# Substitutions in a minibinder against a SpoIIAA-like protein from Dokdonia

A surface rich in aliphatic and aromatic side chains poses a problem of fit: a binder must cover it closely, without crowding it or denying partners to the polar groups along its edge. The site considered here, on a SpoIIAA-like protein from Dokdonia, is such a surface and is formed mostly by helices. The binder is a helical minibinder of 72 residues. All structures and binding outcomes are computed, and none has been tested by experiment.

Target sequence: MVLDYDLADNTIAYVFDGPMDATTIEALRHQIERKLEIHNRINVYLEDRGVEYFTLYSVIVGIIFPLQHHKRFNRVAMVTDRSWIHLLSAINNQFISGEIRNYTSEKRVEAMQWVSKS

Starting binder sequence: MSKKEFIKELIEAFKELAKENPDIKLDLDDKEIKELIDTAEKNSAKEAIKIFLIYILKKNGMDDLAEELKKQ

This is the structural model for those sequences.
């Protein structure tokens, strides 16, 4: 689900609460690619709000896509209570030109404030 | 972080993923882990990550996707 109230045009917010599968990850990928047609770098807020399960495909794309676009991200907030996602995002953070920050679910407002900085 | 540490952390992340997602198979013995690390040391960090992901895809029967990733 895309949350875009009061967001700058170069910023996407996406909340996940069902299966993280091929349909879900490709929808996110498409939304990001549309923004990248207009903007050189974008900000992204991602929130795991009780994802039911993850397919291997979705995890692989989640790792590979940021690496393929490593110069196209500015601020990326990953909001989740899953430690393995925090670990994977920290790995990706070593390779992108921007910054990925991990937040727990209780820090989601802080995450949105950080991503929304100009 | 060294390439050895990156691959070890990838393995740990996938072990935790597999605990939450029983359809994902991750059975890596110490010999397989050593070979993944040794292979990673001969490549760039980005290529080492890709090699690891290709290996995991093949272990889970996703050979077509593994071959597609290999071409990238």

Each candidate is made from the incumbent, the best design up to that point, and is compared with it.

## L17I

The predicted effect of L17I is a decrease in binding, and the starting design remains the incumbent. Binder L17, in helix 1, rests against target V59 and W84. Isoleucine has the same volume but branches at the β-carbon, nearer the backbone, which may spoil that fit. The candidate yields no reliable bound structure in which to check this.

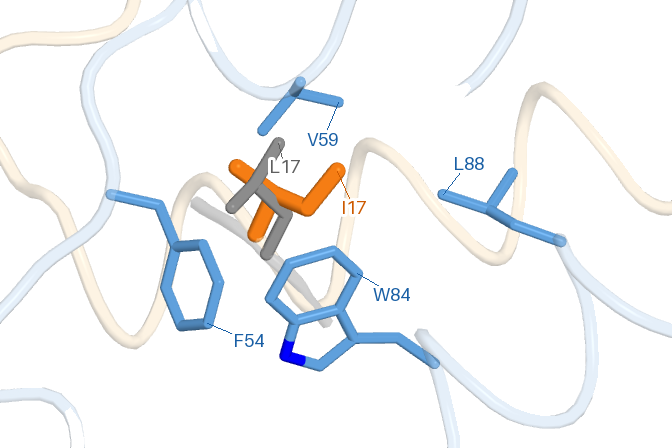
Binder L17I with target F54, V59, W84 and L88, showing the old side chain in gray, the new one in orange and target residues in blue. The close-ups each come from a single predicted structure, whose polar contacts are dashed; the text follows the consensus of the predictions, so the two can differ.

## F14L and I24M

Under F14L and I24M, predicted binding is worse, and neither is kept. Binder F14 lies against target V59, I60 and I63, while binder I24 reaches target L56 from a loop. The pair trades an aromatic ring for a smaller group and a branched side chain for a flexible one. The complex is too uncertain to show which matters.

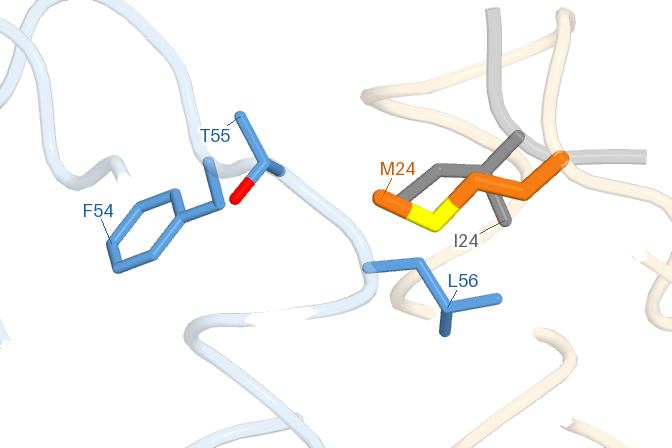
Binder I24M with target F54, T55 and L56.

## L53F

L53F is predicted to harm binding and is dropped. From helix 3, binder L53 meets target I60, I63 and I64. A rigid phenyl ring may be too bulky for this cluster of isoleucines, although the candidate cannot be placed on the target with confidence.

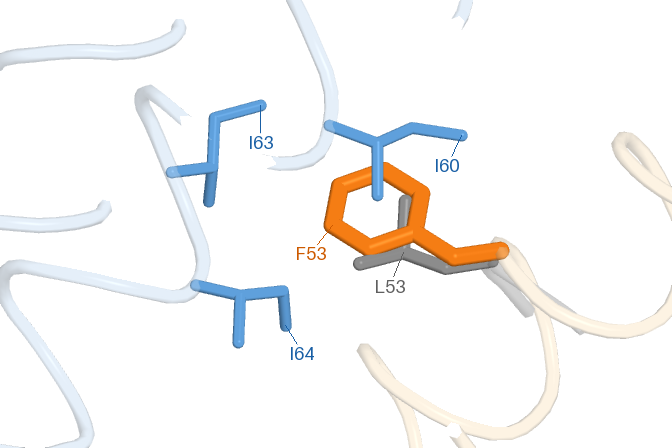
Binder L53F with target I60, I63 and I64.

## E20V

The E20V candidate is expected to bind far less strongly than the incumbent and is set aside. Binder E20 forms a salt bridge with target R82 and a hydrogen bond with target W84. A valine side chain can form neither, which plausibly explains both the loss and the absence of a dependable bound model.

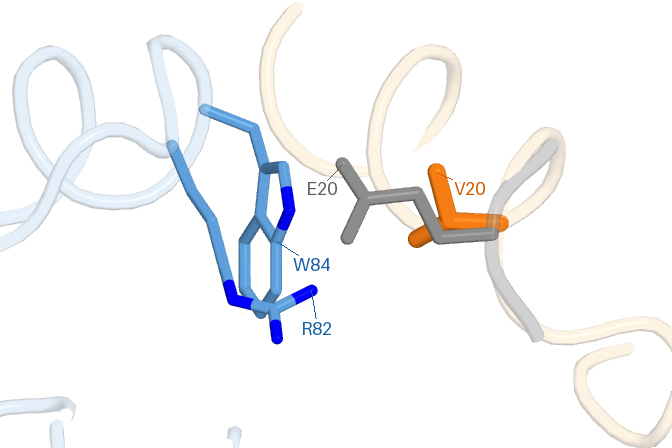
Binder E20V with target R82 and W84.

## Q72L

In the Q72L candidate, the modelled interaction is greatly strengthened, making it the new incumbent. The binder's C-terminal glutamine hydrogen-bonds to target Q68, whereas leucine only grazes that residue and target I64. Binder F14 also loses contact with target I60. A nonpolar terminus may suit the edge of the hydrophobic patch, but such light contacts do not explain so large a gain.

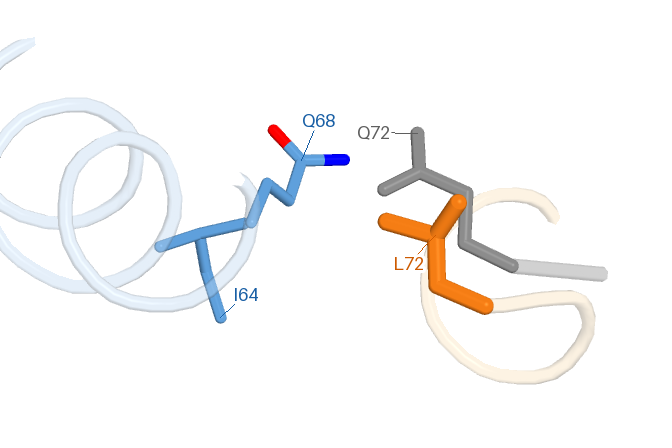
Binder Q72L with target I64 and Q68.

## A13R

The computed effect of A13R is a large decrease in binding, so alanine stays. Binder A13 sits against target W84, L87 and L88. Arginine keeps W84 and L87 but loses L88. Despite some gains elsewhere, binder F6, F14 and E16 also lose packing against target F95, I63 and W84, respectively. A long, charged side chain probably disturbs the close approach of helix 1 that a methyl group allows.

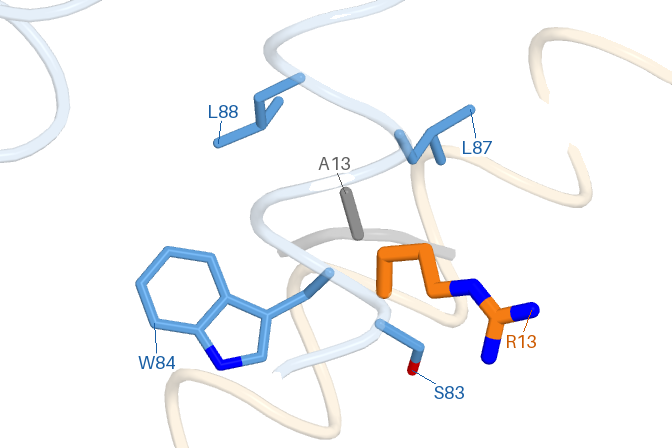
Binder A13R with target S83, W84, L87 and L88.

## E20R

Under E20R, predicted binding is far worse, and the incumbent stands. The substitution replaces the binder carboxylate that pairs with target R82 and W84 by a positive group, which would be expected to repel R82. No trustworthy complex emerges. As with valine, loss of the acidic partner is the likely common cause.

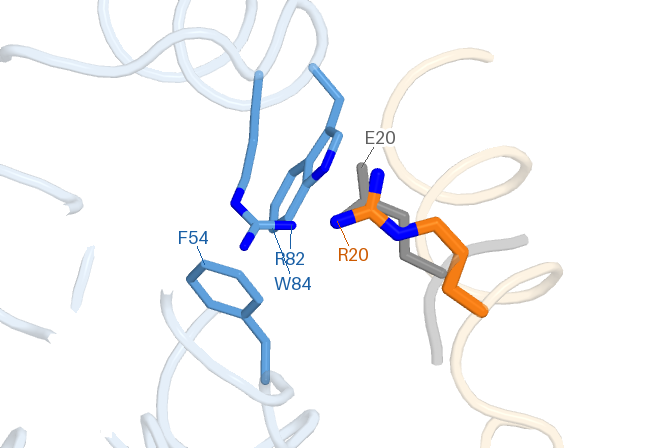
Binder E20R with target F54, R82 and W84.

## L17I and I49V

Together, L17I and I49V are predicted to be very harmful to binding, and both are discarded. Binder L17 contacts target V59 and W84, and binder I49 contacts target L67 and F95. Valine shortens the reach of position 49, but L17I was already unfavorable in the starting design, and no credible bound structure is available. The share due to I49V is unknown.

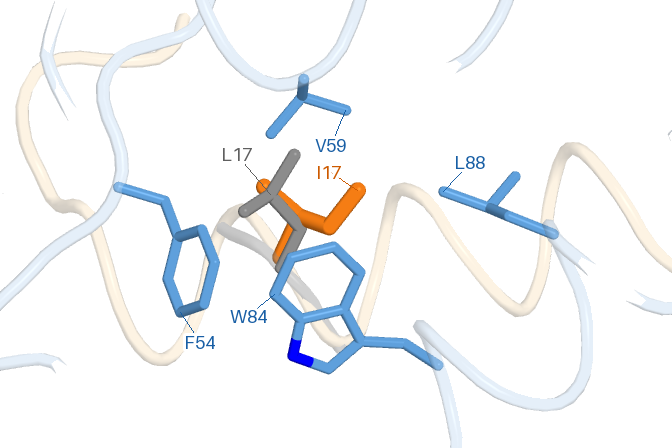
Binder L17I with target F54, V59, W84 and L88.

## E12A and M62L

The candidate with E12A and M62L appears in the models to bind far less strongly than the incumbent and is not retained. Alanine at binder position 12 gives up the glutamate's contact with target L87. Leucine at 62 keeps target L56 and adds Y57. Binder F14 and L65 gain contacts, but binder L53 leaves target I64 and binder L57 leaves target L56. This weaker helix 3 packing may contribute, though neither substitution can be singled out.

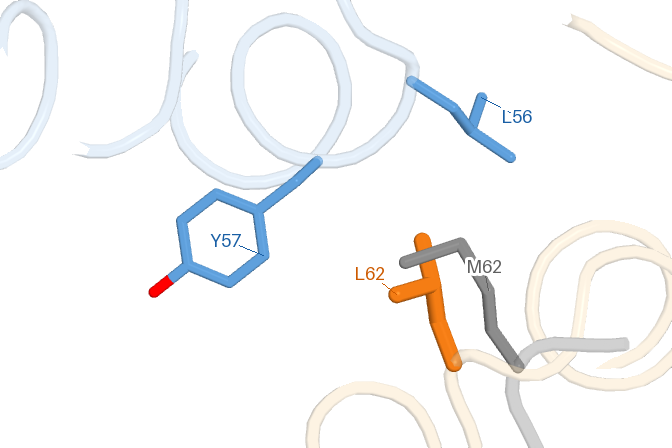
Binder M62L with target L56 and Y57.

## E20Q and I24V

With E20Q and I24V, the predicted interaction is greatly weakened, and the incumbent is unchanged. Binder Q20 only brushes target F54, R82 and W84, without the salt bridge or hydrogen bond. Binder V24 still meets target L56, although binder L57 no longer does. The result agrees with a need for negative charge at position 20, but a contribution from I24V cannot be excluded.

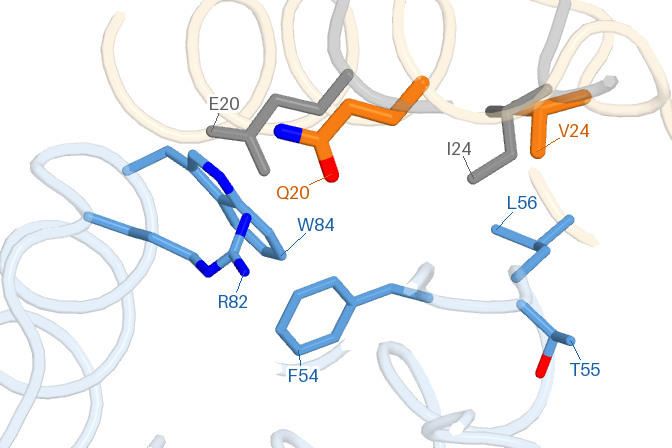
Binder E20Q and I24V with target F54, T55, L56, R82 and W84.

## N21M and A45I

The predicted effect of N21M with A45I is a decrease in binding, and neither is carried forward. Binder N21 hydrogen-bonds to the backbone of target F54. Methionine spreads across target F54, T55 and L56 but loses that bond, while binder I24 loses its own contact with L56. Isoleucine at binder position 45 meets target F95, as alanine does. The added nonpolar surface may not repay the lost hydrogen bond, though the two substitutions are not separated.

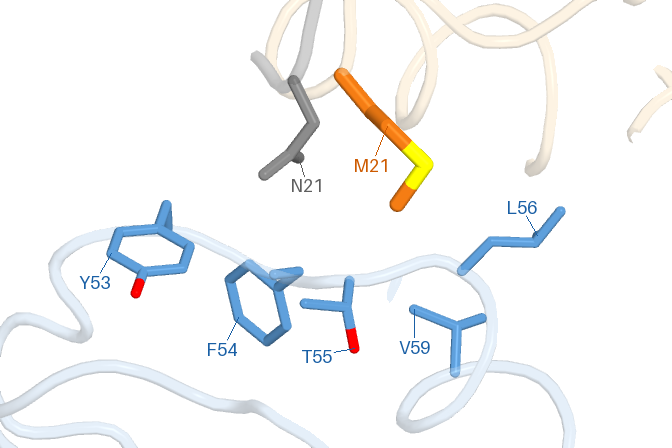
Binder N21M with target Y53, F54, T55, L56 and V59.

## L17M and I49T

Under L17M and I49T, computed binding is worse, and the pair is dropped. Binder M17 preserves the contacts with target V59 and W84. Binder T49, smaller and more polar than isoleucine, keeps target F95 but no longer reaches L67. Reduced hydrophobic coverage there is a reasonable suspect, but this candidate alone cannot establish it.

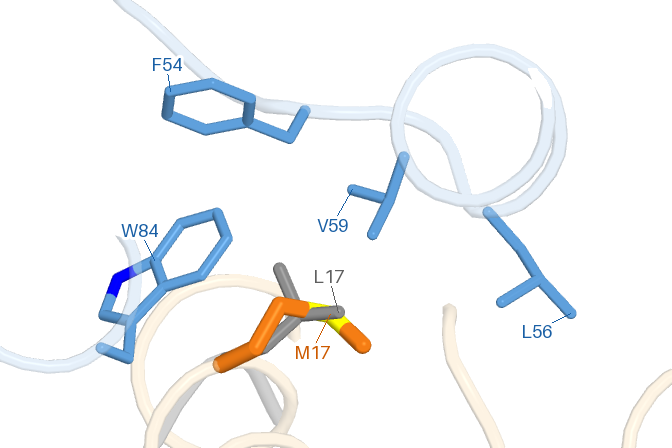
Binder L17M with target F54, L56, V59 and W84.

## N21W

N21W is predicted to be highly detrimental to binding and is not kept. It puts a bulky indole in place of the small binder amide that bonds to the backbone of target F54. The bound arrangement is too uncertain to interpret. Loss of that bond would account for both the methionine and tryptophan results, with crowding a possible further cost here.

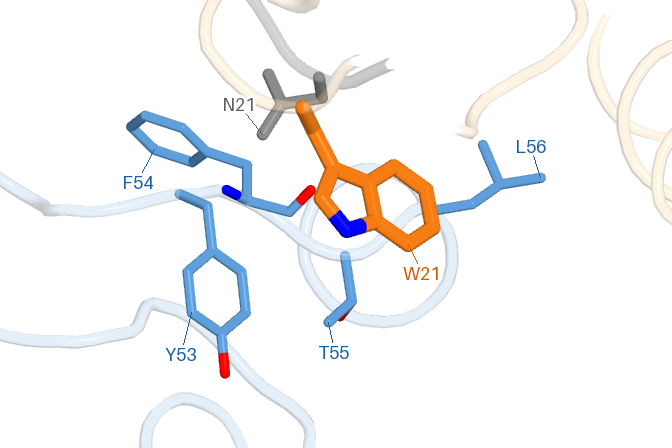
Binder N21W, laid onto the earlier design's pose, with target Y53, F54, T55 and L56.

## L17V

The L17V candidate is expected to bind much less strongly than the incumbent, so leucine remains. Valine is β-branched like isoleucine and smaller still, and it again gives no reliable complex. It probably falls short of target V59 and W84, which both leucine and methionine reach. β-Branched residues are also less favorable within a helix.

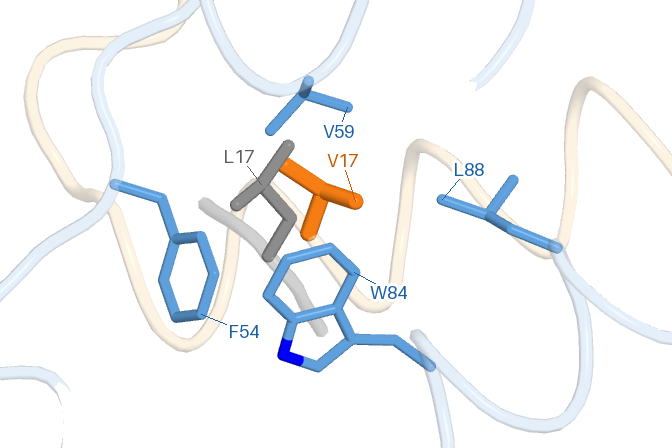
Binder L17V with target F54, V59, W84 and L88.

## L57N

In the L57N candidate, the modelled interaction is severely weakened, and the substitution is rejected. Binder L57, in helix 3, nestles against target L56 and I60, whereas asparagine makes only glancing contact with them. These target side chains offer an amide no hydrogen-bonding partner, so poorer packing and the cost of shedding water are likely explanations.

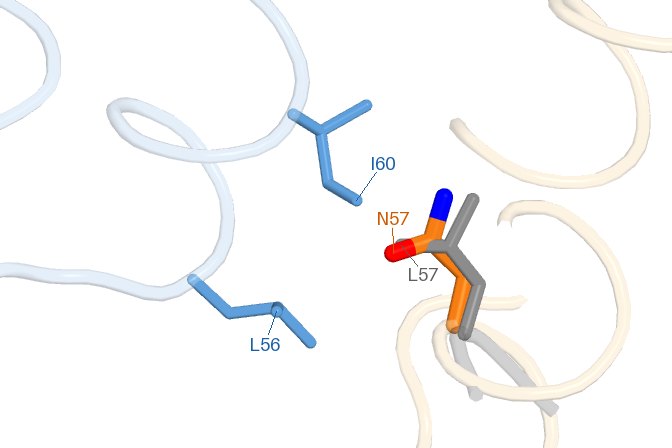
Binder L57N with target L56 and I60.

## L57F

The computed effect of L57F is a large decrease in binding, and the incumbent again stands. Binder F57 retains contact with target L56 and I60, so the contacts do not explain the result. Taken with L57N, it suggests that this position depends on the size and shape of leucine as well as its hydrophobicity.

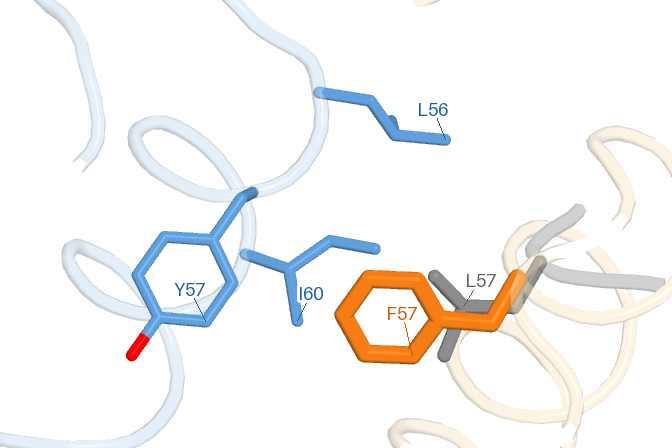
Binder L57F with target L56, Y57 and I60.

## E12K and L69I

Under E12K and L69I, predicted binding is better, and both enter the new incumbent. Binder K12 lies against target L87, as glutamate did, presumably through its aliphatic stem. Binder I69, in helix 4, keeps the contact with target I64, and binder F14 regains target I60. Subtly improved packing or the charge reversal could be responsible, but neither substitution is tested alone.

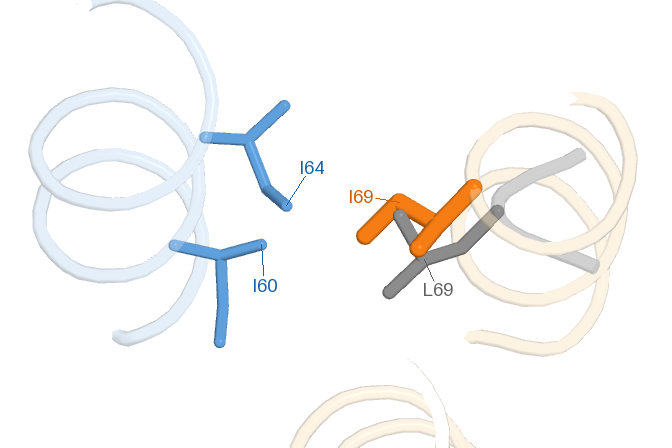
Binder L69I with target I60 and I64.

## I49Y

I49Y is predicted to benefit binding, and this candidate becomes the incumbent. In the preceding design, binder I49 contacts only target F95. Tyrosine extends to target I63, L67, I91 and N92 as well, and hydrogen-bonds to N92. Binder L72 also settles against target I64 and L67, although some packing is lost elsewhere, including that of binder L53 against target I60. The ring probably fills space left open by smaller side chains, while its hydroxyl finds a polar partner.

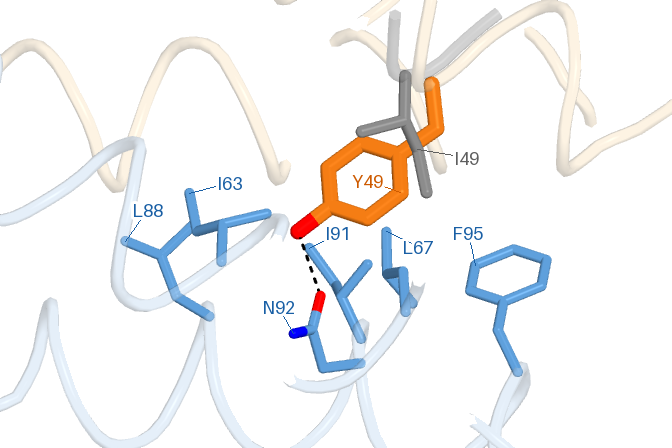
Binder I49Y with target I63, L67, L88, I91, N92 and F95.

## L17M

The L17M candidate is expected to bind about as strongly as the incumbent, which is therefore retained. Binder M17 contacts target V59 and W84 just as leucine does, and binder N21 regains packing against target F54. Methionine, also unbranched at the β-carbon, seems an adequate replacement. This points toward I49T as the cause of the loss when the two were paired, although the surrounding sequence has since changed.

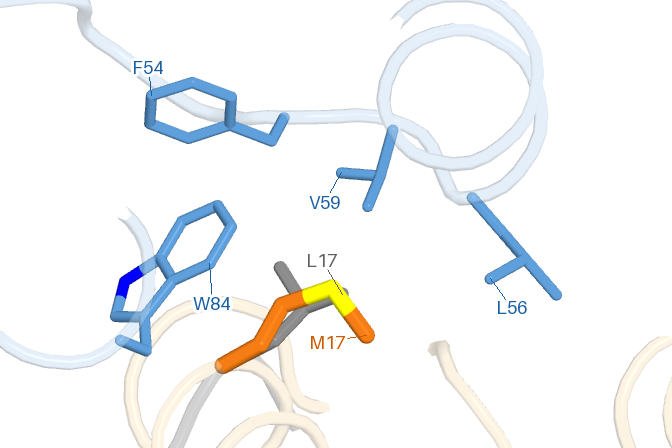
Binder L17M with target F54, L56, V59 and W84.

## The resulting design

The best design carries E12K, I49Y, L69I and Q72L. Its predicted binding is far better than that of the starting design, and its interface is modelled with confidence.

Final binder sequence: MSKKEFIKELIKAFKELAKENPDIKLDLDDKEIKELIDTAEKNSAKEAYKIFLIYILKKNGMDDLAEEIKKL

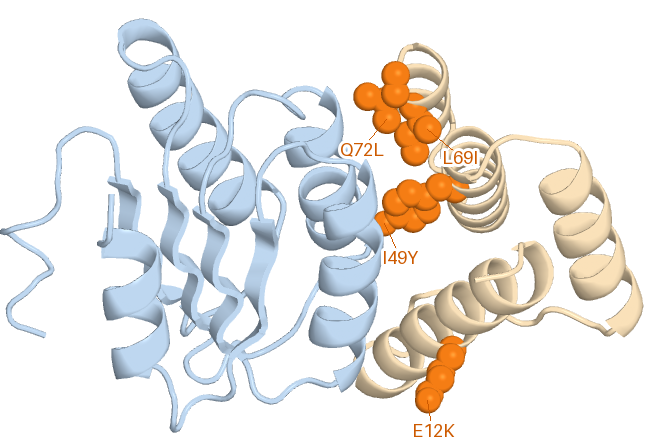
The whole final complex, with the target in pale blue, the binder in pale orange and side chains that differ from the start as orange spheres.

## What the predictions favor

The predictions favor close nonpolar packing along target L56, V59, I60, I63 and I64, supplied chiefly by binder F14, L17, L53 and L57. Leucine is preferred to phenylalanine at 53, and to both phenylalanine and asparagine at 57. Position 17 accepts leucine or methionine and disfavors the β-branched isoleucine and valine. At 13, facing target L87 and L88, small alanine is strongly preferred to arginine.

At the polar edge, the models favor glutamate at binder position 20, paired with target R82 and W84, and asparagine at 21, bonded to the backbone of target F54. Every candidate that replaces either is predicted to bind less well. Binder E16 adds hydrogen bonds to target S83 and W84, but its importance is untested.

Added bulk is favored at binder position 49, where tyrosine covers the patch around target L67, I91 and F95 and bonds to N92. Leucine is strongly favored over glutamine at 72, beside target I64, L67 and Q68, while binder K12 and I69 are supported only as a pair. Overall, the predictions argue against removing the polar anchors at 20 and 21, placing polar side chains against the aliphatic patch, or adding rings at 53 and 57, where leucine already fits.